# Designing a nanobody against peptide deformylase

A loop cysteine, which in this enzyme family helps hold the catalytic metal, is the most distinctive residue of the site on this target, a peptide deformylase from the Patescibacteria group. The site also offers several isoleucines, glutamates and lysines.

Target sequence: MIVTYPNKLLRQKSTTVKTEEFSSPEIKKLIADMKYWIKKAGGVGLAAVQIGTLKRIILVEIDGNIGAYINPKITKRSLKKIAIEEGCLSVPGKNGYVKRSQKITVKTLNEQGDMIKLDLKNIPSIIFQHEIDHLNGVLFIDKLIKK

Starting nanobody (VHH) sequence: EVQLLESGGGLVQAGDSLRLSCAASGRTFSIDIMGWFRQAPGKEREFVAAISLAWGITYYADSVKGRFTISRDNAKNTVYLQMNSLKPEDTAIYYCAAIEPTGPESIYRPEGYDYWGQGTQVTVSS

The two are predicted to dock like this:
């Protein structure tokens, strides 16, 4: 069940997943539930808050494969920005252009609990920034640019 | 740096369906939108349909709305055009085209597209 705008939950900051929680049944179930909803809705990204849970977990599709990322943090951003048209499962029927960093570096835990570093550009960079915004209570409609 | 290869064209009768494919290769992460244009003899290329690769946002020319469906498979870097209820007026060379993420430009005009395929012929007999 996808939480939709203007539900106030979408404006809250998600909490860090603690080290002792990584292997818990609760986190494993949360990730499984997120994978169910992203596939059912046909999305390319999802944050846990979009299914009602304020944990810093996102899913992002890269090259057709959905990955789970825990406690993702952008550590580096290019000055160059690009704009593409975005949509959101939590804002049905609305699309618009958003300007975001062309390249980012992300430090994150993967689904196995390993700390990894991702250097992303273009579409994967945009999706990650979009999903991390959800973790901070920010929706793409806050960042729309005019044609 | 990006190559587009169309397939699936052919000769069909009015009322039939046909499915076109466009496979992208090269630096495909640089593509924001893929779409289809068509050109009938003696006419200019006209917009048919487009889809954004990230969020799957679709656009259709009025003349094909309800009959044609554009979709994408990002794992295969491929875009499909399902053409139902084909009419003789749909006869044309169909070109796949793609745009890099450069901001809100005209997706409805050929001049807005950075890459083009060689085209595939669709012929609809009455």
């Amino acid at each position: 069940m996808i939480v939709t705008y203007p539900n106030k939950l979408l404006r809250q900051k998600s909490t860090t997943v603690k080290t002792e929680e990584f292997s818990s049944p609760e986190i494993k179930k949360l990730i499984a539930d997120m994978k169910y909803w992203i596939k059912k809705a046909g999305g390319v990204g999802l944050a846990a808050v979009q299914i009602g849970t304020l944990k810093r977990i996102i899913l992002v599709e890269i090259d057709g494969n959905i990955g789970a990322y825990i406690n993702p943090k952008i550590t580096k951003r290019s000055l160059k920005k690009i704009a593409i048209e975005e949509g959101c499962l939590s804002v049905p029927g609305k699309n618009g252009y958003v300007k975001r960093s062309q390249k980012i570096t992300v430090k994150t835990l993967n689904e196995q609990g390993d700390m990894i570093k991702l250097d992303l550009k273009n579409i994967p960079s945009i999706i990650f920034q979009h999903e991390i915004d959800h973790l901070n209570g920010v929706l793409f409609i806050d960042k729309l640019i005019k044609k | 740096e990006v190559q587009l290869l169309e397939s699936g064209g052919g000769l069909v009768q009015a009322g039939d369906s046909l499915r076109l494919s466009c496979a992208a290769s090269g630096r495909t992460f640089s593509i924001d939108i893929m779409g289809w244009f068509r050109q009938a003899p003696g006419k200019e290329r006209e917009f048919v349909a487009a889809i954004s690769l990230a969020w799957g946002i679709t656009y259709y020319a009025d003349s094909v709305k309800g009959r044609f469906t554009i979709s994408r498979d990002n794992a295969k870097n491929t875009v499909y055009l399902q053409m139902n209820s084909l009419k003789p007026e749909d006869t044309a060379i169909y070109y796949c085209a793609a745009i890099e993420p450069t901001g809100p430009e005209s997706i409805y005009r050929p001049e807005g597209y950075d890459y083009w395929g060689q085209g595939t012929q669709v012929t609809v007999s009455s």

All structures and binding effects here are computed, and none comes from an experiment. Numbering runs sequentially along each chain and follows no antibody scheme.

At the start, the binder's W55, in CDR2, lies against target V44, I84, E86, G87, I126, I127 and H130 and hydrogen-bonds to the G87 backbone. Each step mutates the binder and is compared with the baseline, the best design so far.

Step 1. What do F29T, I31L, Y59N and P101I do together? Prediction: Predicted binding is improved, and this becomes the baseline. In CDR3, I101 keeps proline's contact with target I82 and adds I84 and N122. In CDR1, T29 trades packing against target K121 for a backbone hydrogen bond to N122, while L31 still grazes I123. N59, in CDR2, gives up a hydrogen bond to target E85. Broader nonpolar packing may help, but no mutation can be credited individually.

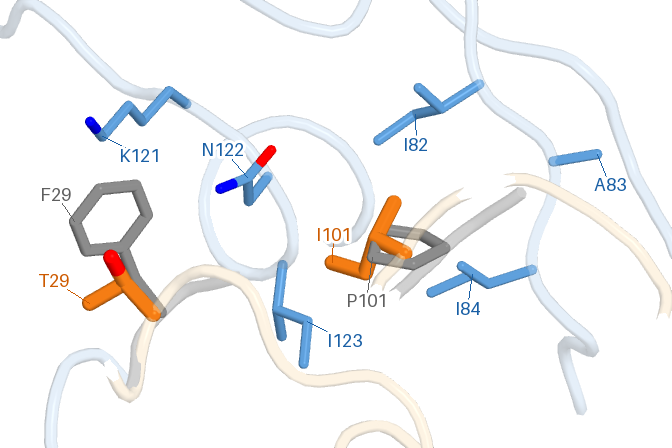
P101->I and F29->T near target I82, I84, K121 and N122, with old side chains gray, new ones orange and target residues blue. Throughout, dashed lines are the polar contacts of just the one model drawn; the text follows the consensus of the predictions, so the two can differ.

Step 2. How does the set S30->K, A54->Q, I57->T and I101->L fare? Prediction: It is predicted to be strongly deleterious. In the baseline, binder A54 meets target I123, binder I57 meets E85 and N95, and binder S30 skims N122. The variant cannot be placed reliably, so what becomes of these contacts and those of binder I101 is unknown.

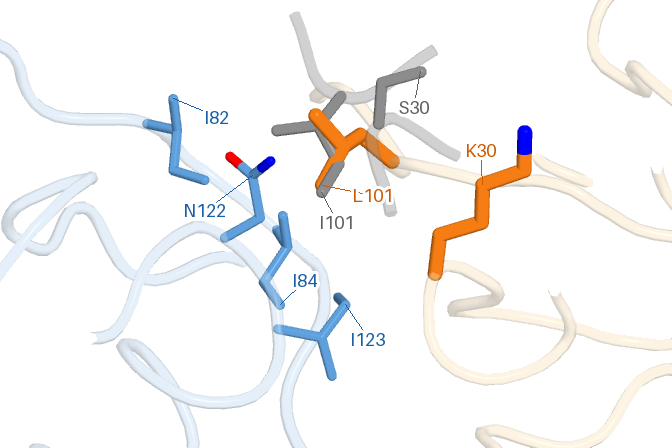
I101->L and S30->K near target I82, I84, N122 and I123.

Step 3. Does S52->T, in CDR2, make a difference? Prediction: It is predicted to be beneficial and is carried forward. Serine has no stable target contact, whereas threonine brushes target E85. So faint a contact explains little, although the branched side chain may steady the loop bearing binder W55.

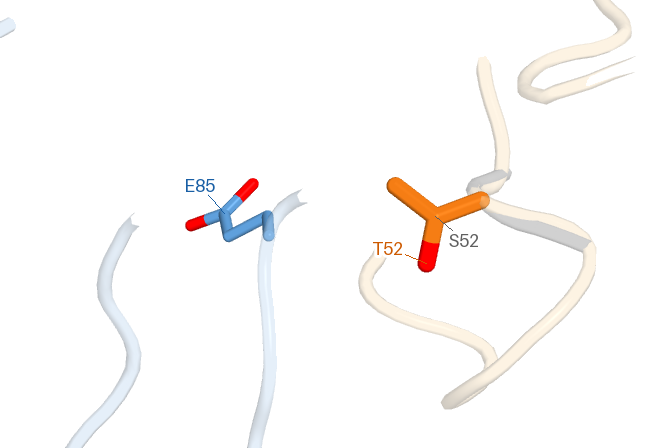
S52->T beside target E85.

Step 4. What follows from I99->V, in CDR3? Prediction: Predicted binding is greatly reduced. Neither side chain touches the target consistently. Elsewhere, binder I57 gains target E86, but binder T29 loses its hydrogen bond and binder I101 loses target I84 and N122. Isoleucine may therefore support the binding loops from within.

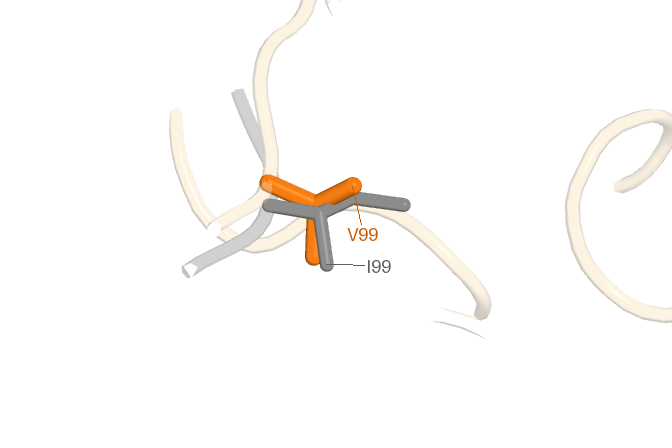
I99->V, with no target residue near enough to show.

Step 5. What about the same shortening nearby, I101->V? Prediction: Predicted binding is essentially unchanged, and the baseline keeps isoleucine. Valine still meets target I82, I84 and N122, and binder I57 picks up target E86. The smaller branched side chain seems sufficient for this patch.

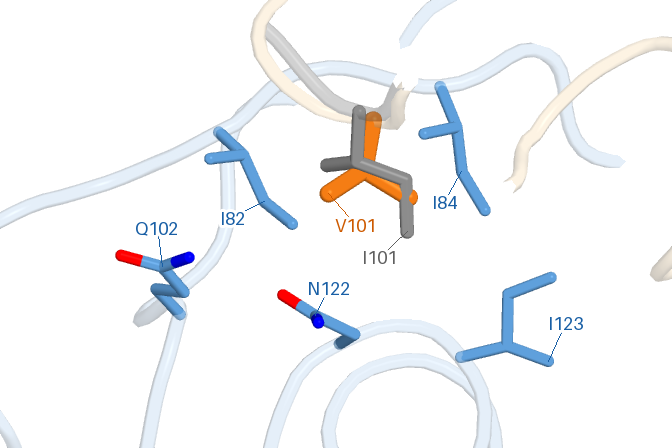
I101->V near target I82, I84 and N122.

Step 6. What happens with T52->I, I57->V, I101->K and P104->F? Prediction: Predicted binding is sharply reduced. No trustworthy complex emerges, so the new contacts are unknown. Lysine brings a charge to a position that faces target I82 and I84, which could be costly. The other mutations may matter too, though binder P104 has no persistent contact in this baseline.

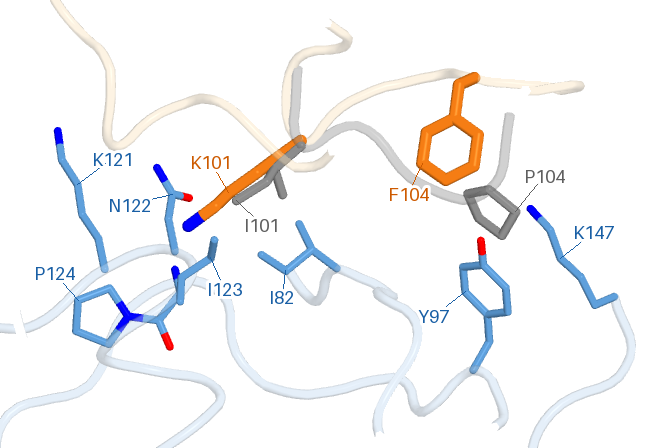
I101->K and P104->F, overlaid on the earlier pose, near target I82, Y97, N122 and K147.

Step 7. How do L31->F, A54->I, I57->L and G103->P affect the design? Prediction: The combination is predicted to be highly deleterious. Binder L31 and A54 both lie by target I123, where extra bulk might crowd the interface, and proline could constrain CDR3. These remain guesses because the variant's placement is uncertain.

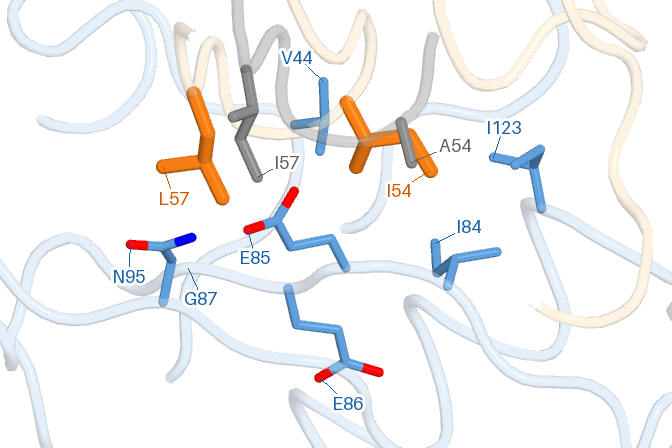
I57->L and A54->I near target E85, E86, N95 and I123.

Step 8. What comes of S30->D, L53->F, W55->Y and I101->V? Prediction: Predicted binding is greatly reduced. Y55 keeps target V44, E86 and G87 and adds I84, but loses the helix residues I126, I127 and H130 and the G87 hydrogen bond. Binder D30 gains a hydrogen bond to target N122 as T29 loses its own, and F53 loses leucine's light touch on target I123. Since V101 alone is neutral, losing tryptophan's larger ring and its NH donor is a plausible cause, though not an isolated one.

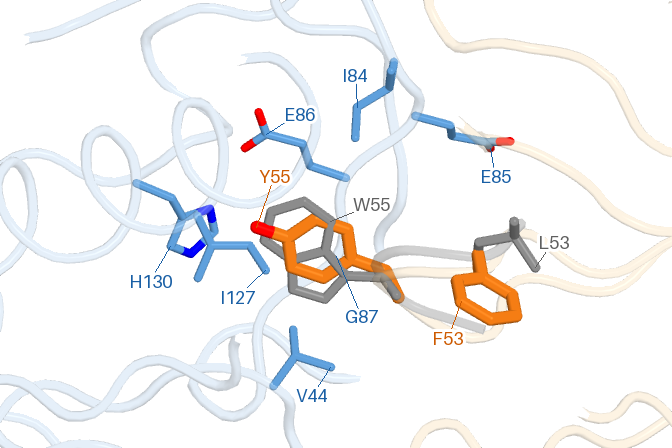
W55->Y and L53->F near target V44, G87, I127 and H130.

Step 9. Where do L31->I, D32->H, P104->Q and E105->D lead? Prediction: They are predicted to be beneficial and enter the baseline. In CDR3, E105 only grazes target K147, whereas the shorter D105 rests against target Y97 and hydrogen-bonds to it. H32 keeps the contact with target I84, the restored I31 skims I123, and Q104 has no regular partner. A carboxylate suits tyrosine's hydroxyl and may explain the gain, but it is not tested alone.

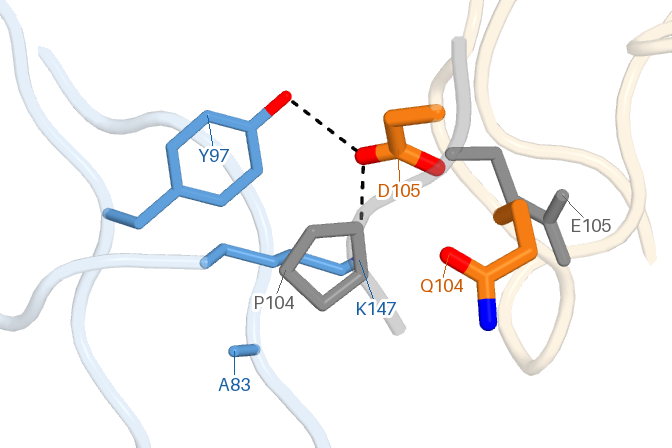
E105->D and P104->Q near target A83, Y97 and K147.

Step 10. What is the effect of S30->F, W55->Y, G103->L and D105->E? Prediction: Predicted binding is severely reduced. The mutations replace the binder's hydrogen-bond partners for target G87 and Y97. Disturbing both could be the cause, but there is no dependable model of the complex to confirm it.

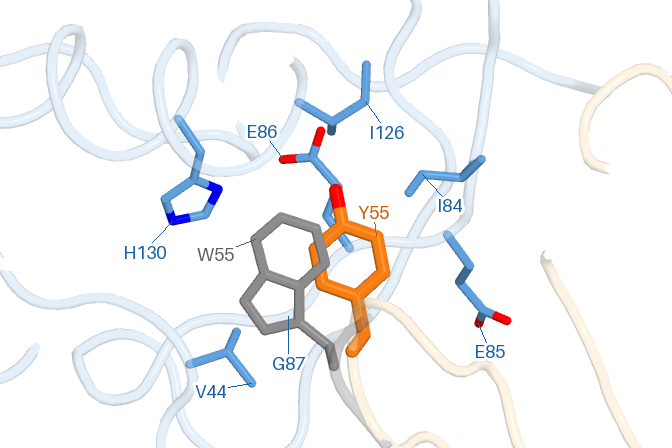
W55->Y, overlaid on the earlier pose, near target V44, G87, I126 and H130.

Step 11. How does the design respond to H32->Q, I57->M, T102->A and G103->T? Prediction: Predicted binding is reduced. Q32 still meets target I84, and M57 matches isoleucine's current contacts with target E85, E86 and N95. A102 loses faint contacts with target K80, I82 and Q102. Binder Q104 gains a hydrogen bond to the target's A83 backbone, but D105 leaves target Y97, suggesting an unfavorable shift in CDR3.

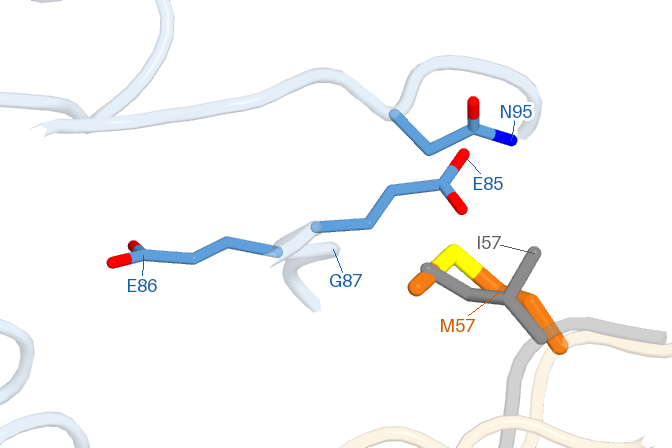
I57->M near target E85, E86, G87 and N95.

Step 12. Does T29->R alter the outcome? Prediction: It is predicted to be roughly neutral, so threonine stays. Arginine keeps the backbone hydrogen bond to target N122 and adds a salt bridge to target D63. However, binder R27 now sits near the likewise positive target K121, which may offset that attraction.

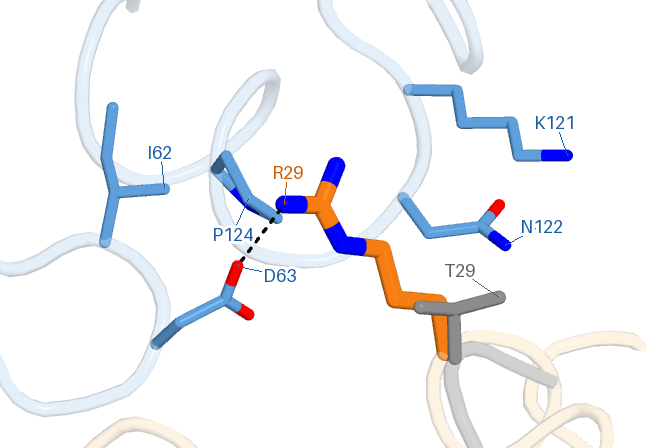
T29->R near target D63, K121 and N122.

Step 13. What does I101->Y do? Prediction: It is predicted to be deleterious. Tyrosine meets target I82, I84 and N122 just as isoleucine does, so the contacts do not explain the loss. A compact aliphatic side chain may fit better than a flat ring with a polar tip.

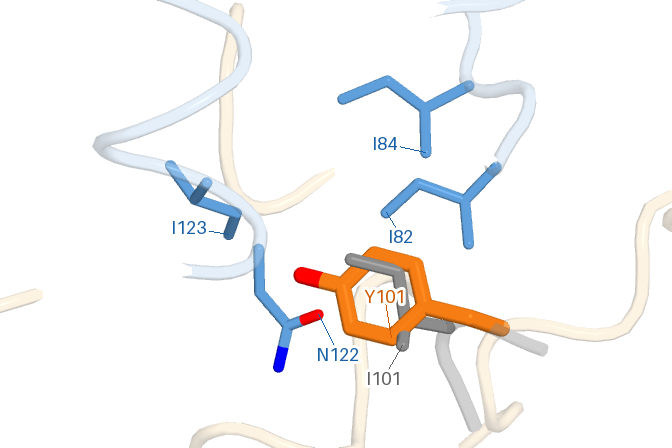
I101->Y near target I82, I84, N122 and I123.

Step 14. What results from S30->H, I31->P, I57->T and D105->E? Prediction: Predicted binding is greatly reduced. The variant finds no convincing position on the target, leaving the cause open. Proline might distort CDR1, threonine offers target E85, E86 and N95 less surface, and glutamate might miss target Y97.

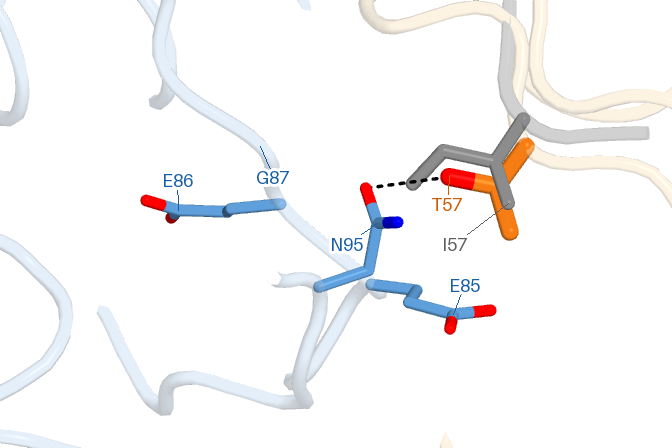
I57->T near target E85, E86, G87 and N95.

Step 15. How does I57->P fare? Prediction: It is predicted to be strongly deleterious. Proline keeps target N95 but loses E85 and E86. Binder W55 gains target I84 and binder I101 gains I123, yet the hydrogen bonds to target N122 and Y97 disappear. Proline's rigid backbone may reshape CDR2 and shift the whole binder.

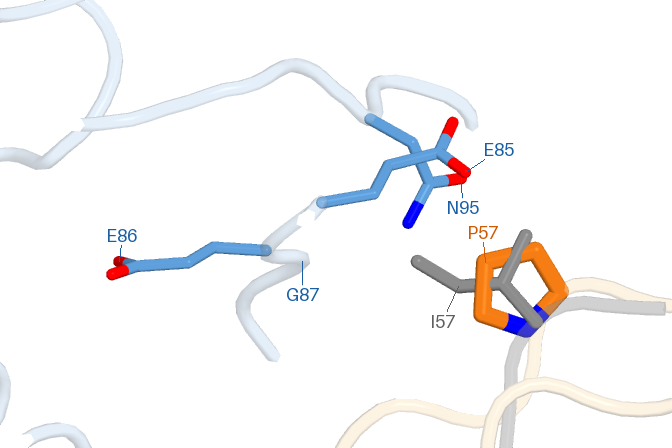
I57->P near target E85, E86, G87 and N95.

The best design is that of step 9, which builds on steps 1 and 3. It differs from the start by F29->T, D32->H, S52->T, Y59->N, P101->I, P104->Q and E105->D. Its predicted binding is greatly improved, and its interface is modelled with confidence.

Final sequence: EVQLLESGGGLVQAGDSLRLSCAASGRTTSIHIMGWFRQAPGKEREFVAAITLAWGITNYADSVKGRFTISRDNAKNTVYLQMNSLKPEDTAIYYCAAIEITGQDSIYRPEGYDYWGQGTQVTVSS

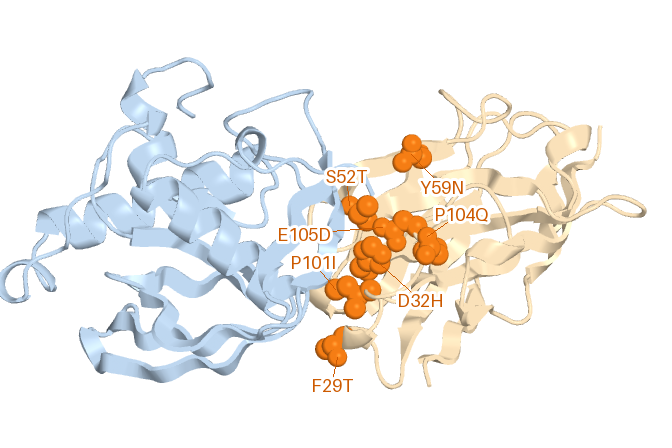
The final complex, with the target pale blue, the binder pale orange and side chains that differ from the start as orange spheres.

What does this target want from a binder? The predictions favor tryptophan at 55, reaching the target helix at I126, I127 and H130 while hydrogen-bonding to G87. They favor isoleucine at 57 along target E85, E86 and N95, isoleucine or valine at 101 against target I82, I84 and N122, and probably aspartate at 105 beside target Y97. Position 29 bonds to target N122 through its backbone and accepts threonine or arginine. Binder H32 and A54 cover target I84 and I123, and framework N74 hydrogen-bonds to target E61. Binder T52 and I99 are favored despite little or no direct contact.

The predictions argue directly against proline at 57, valine at 99 and tyrosine at 101. Tyrosine at 55 and lysine at 101 also look unfavorable, though they appear only alongside other mutations.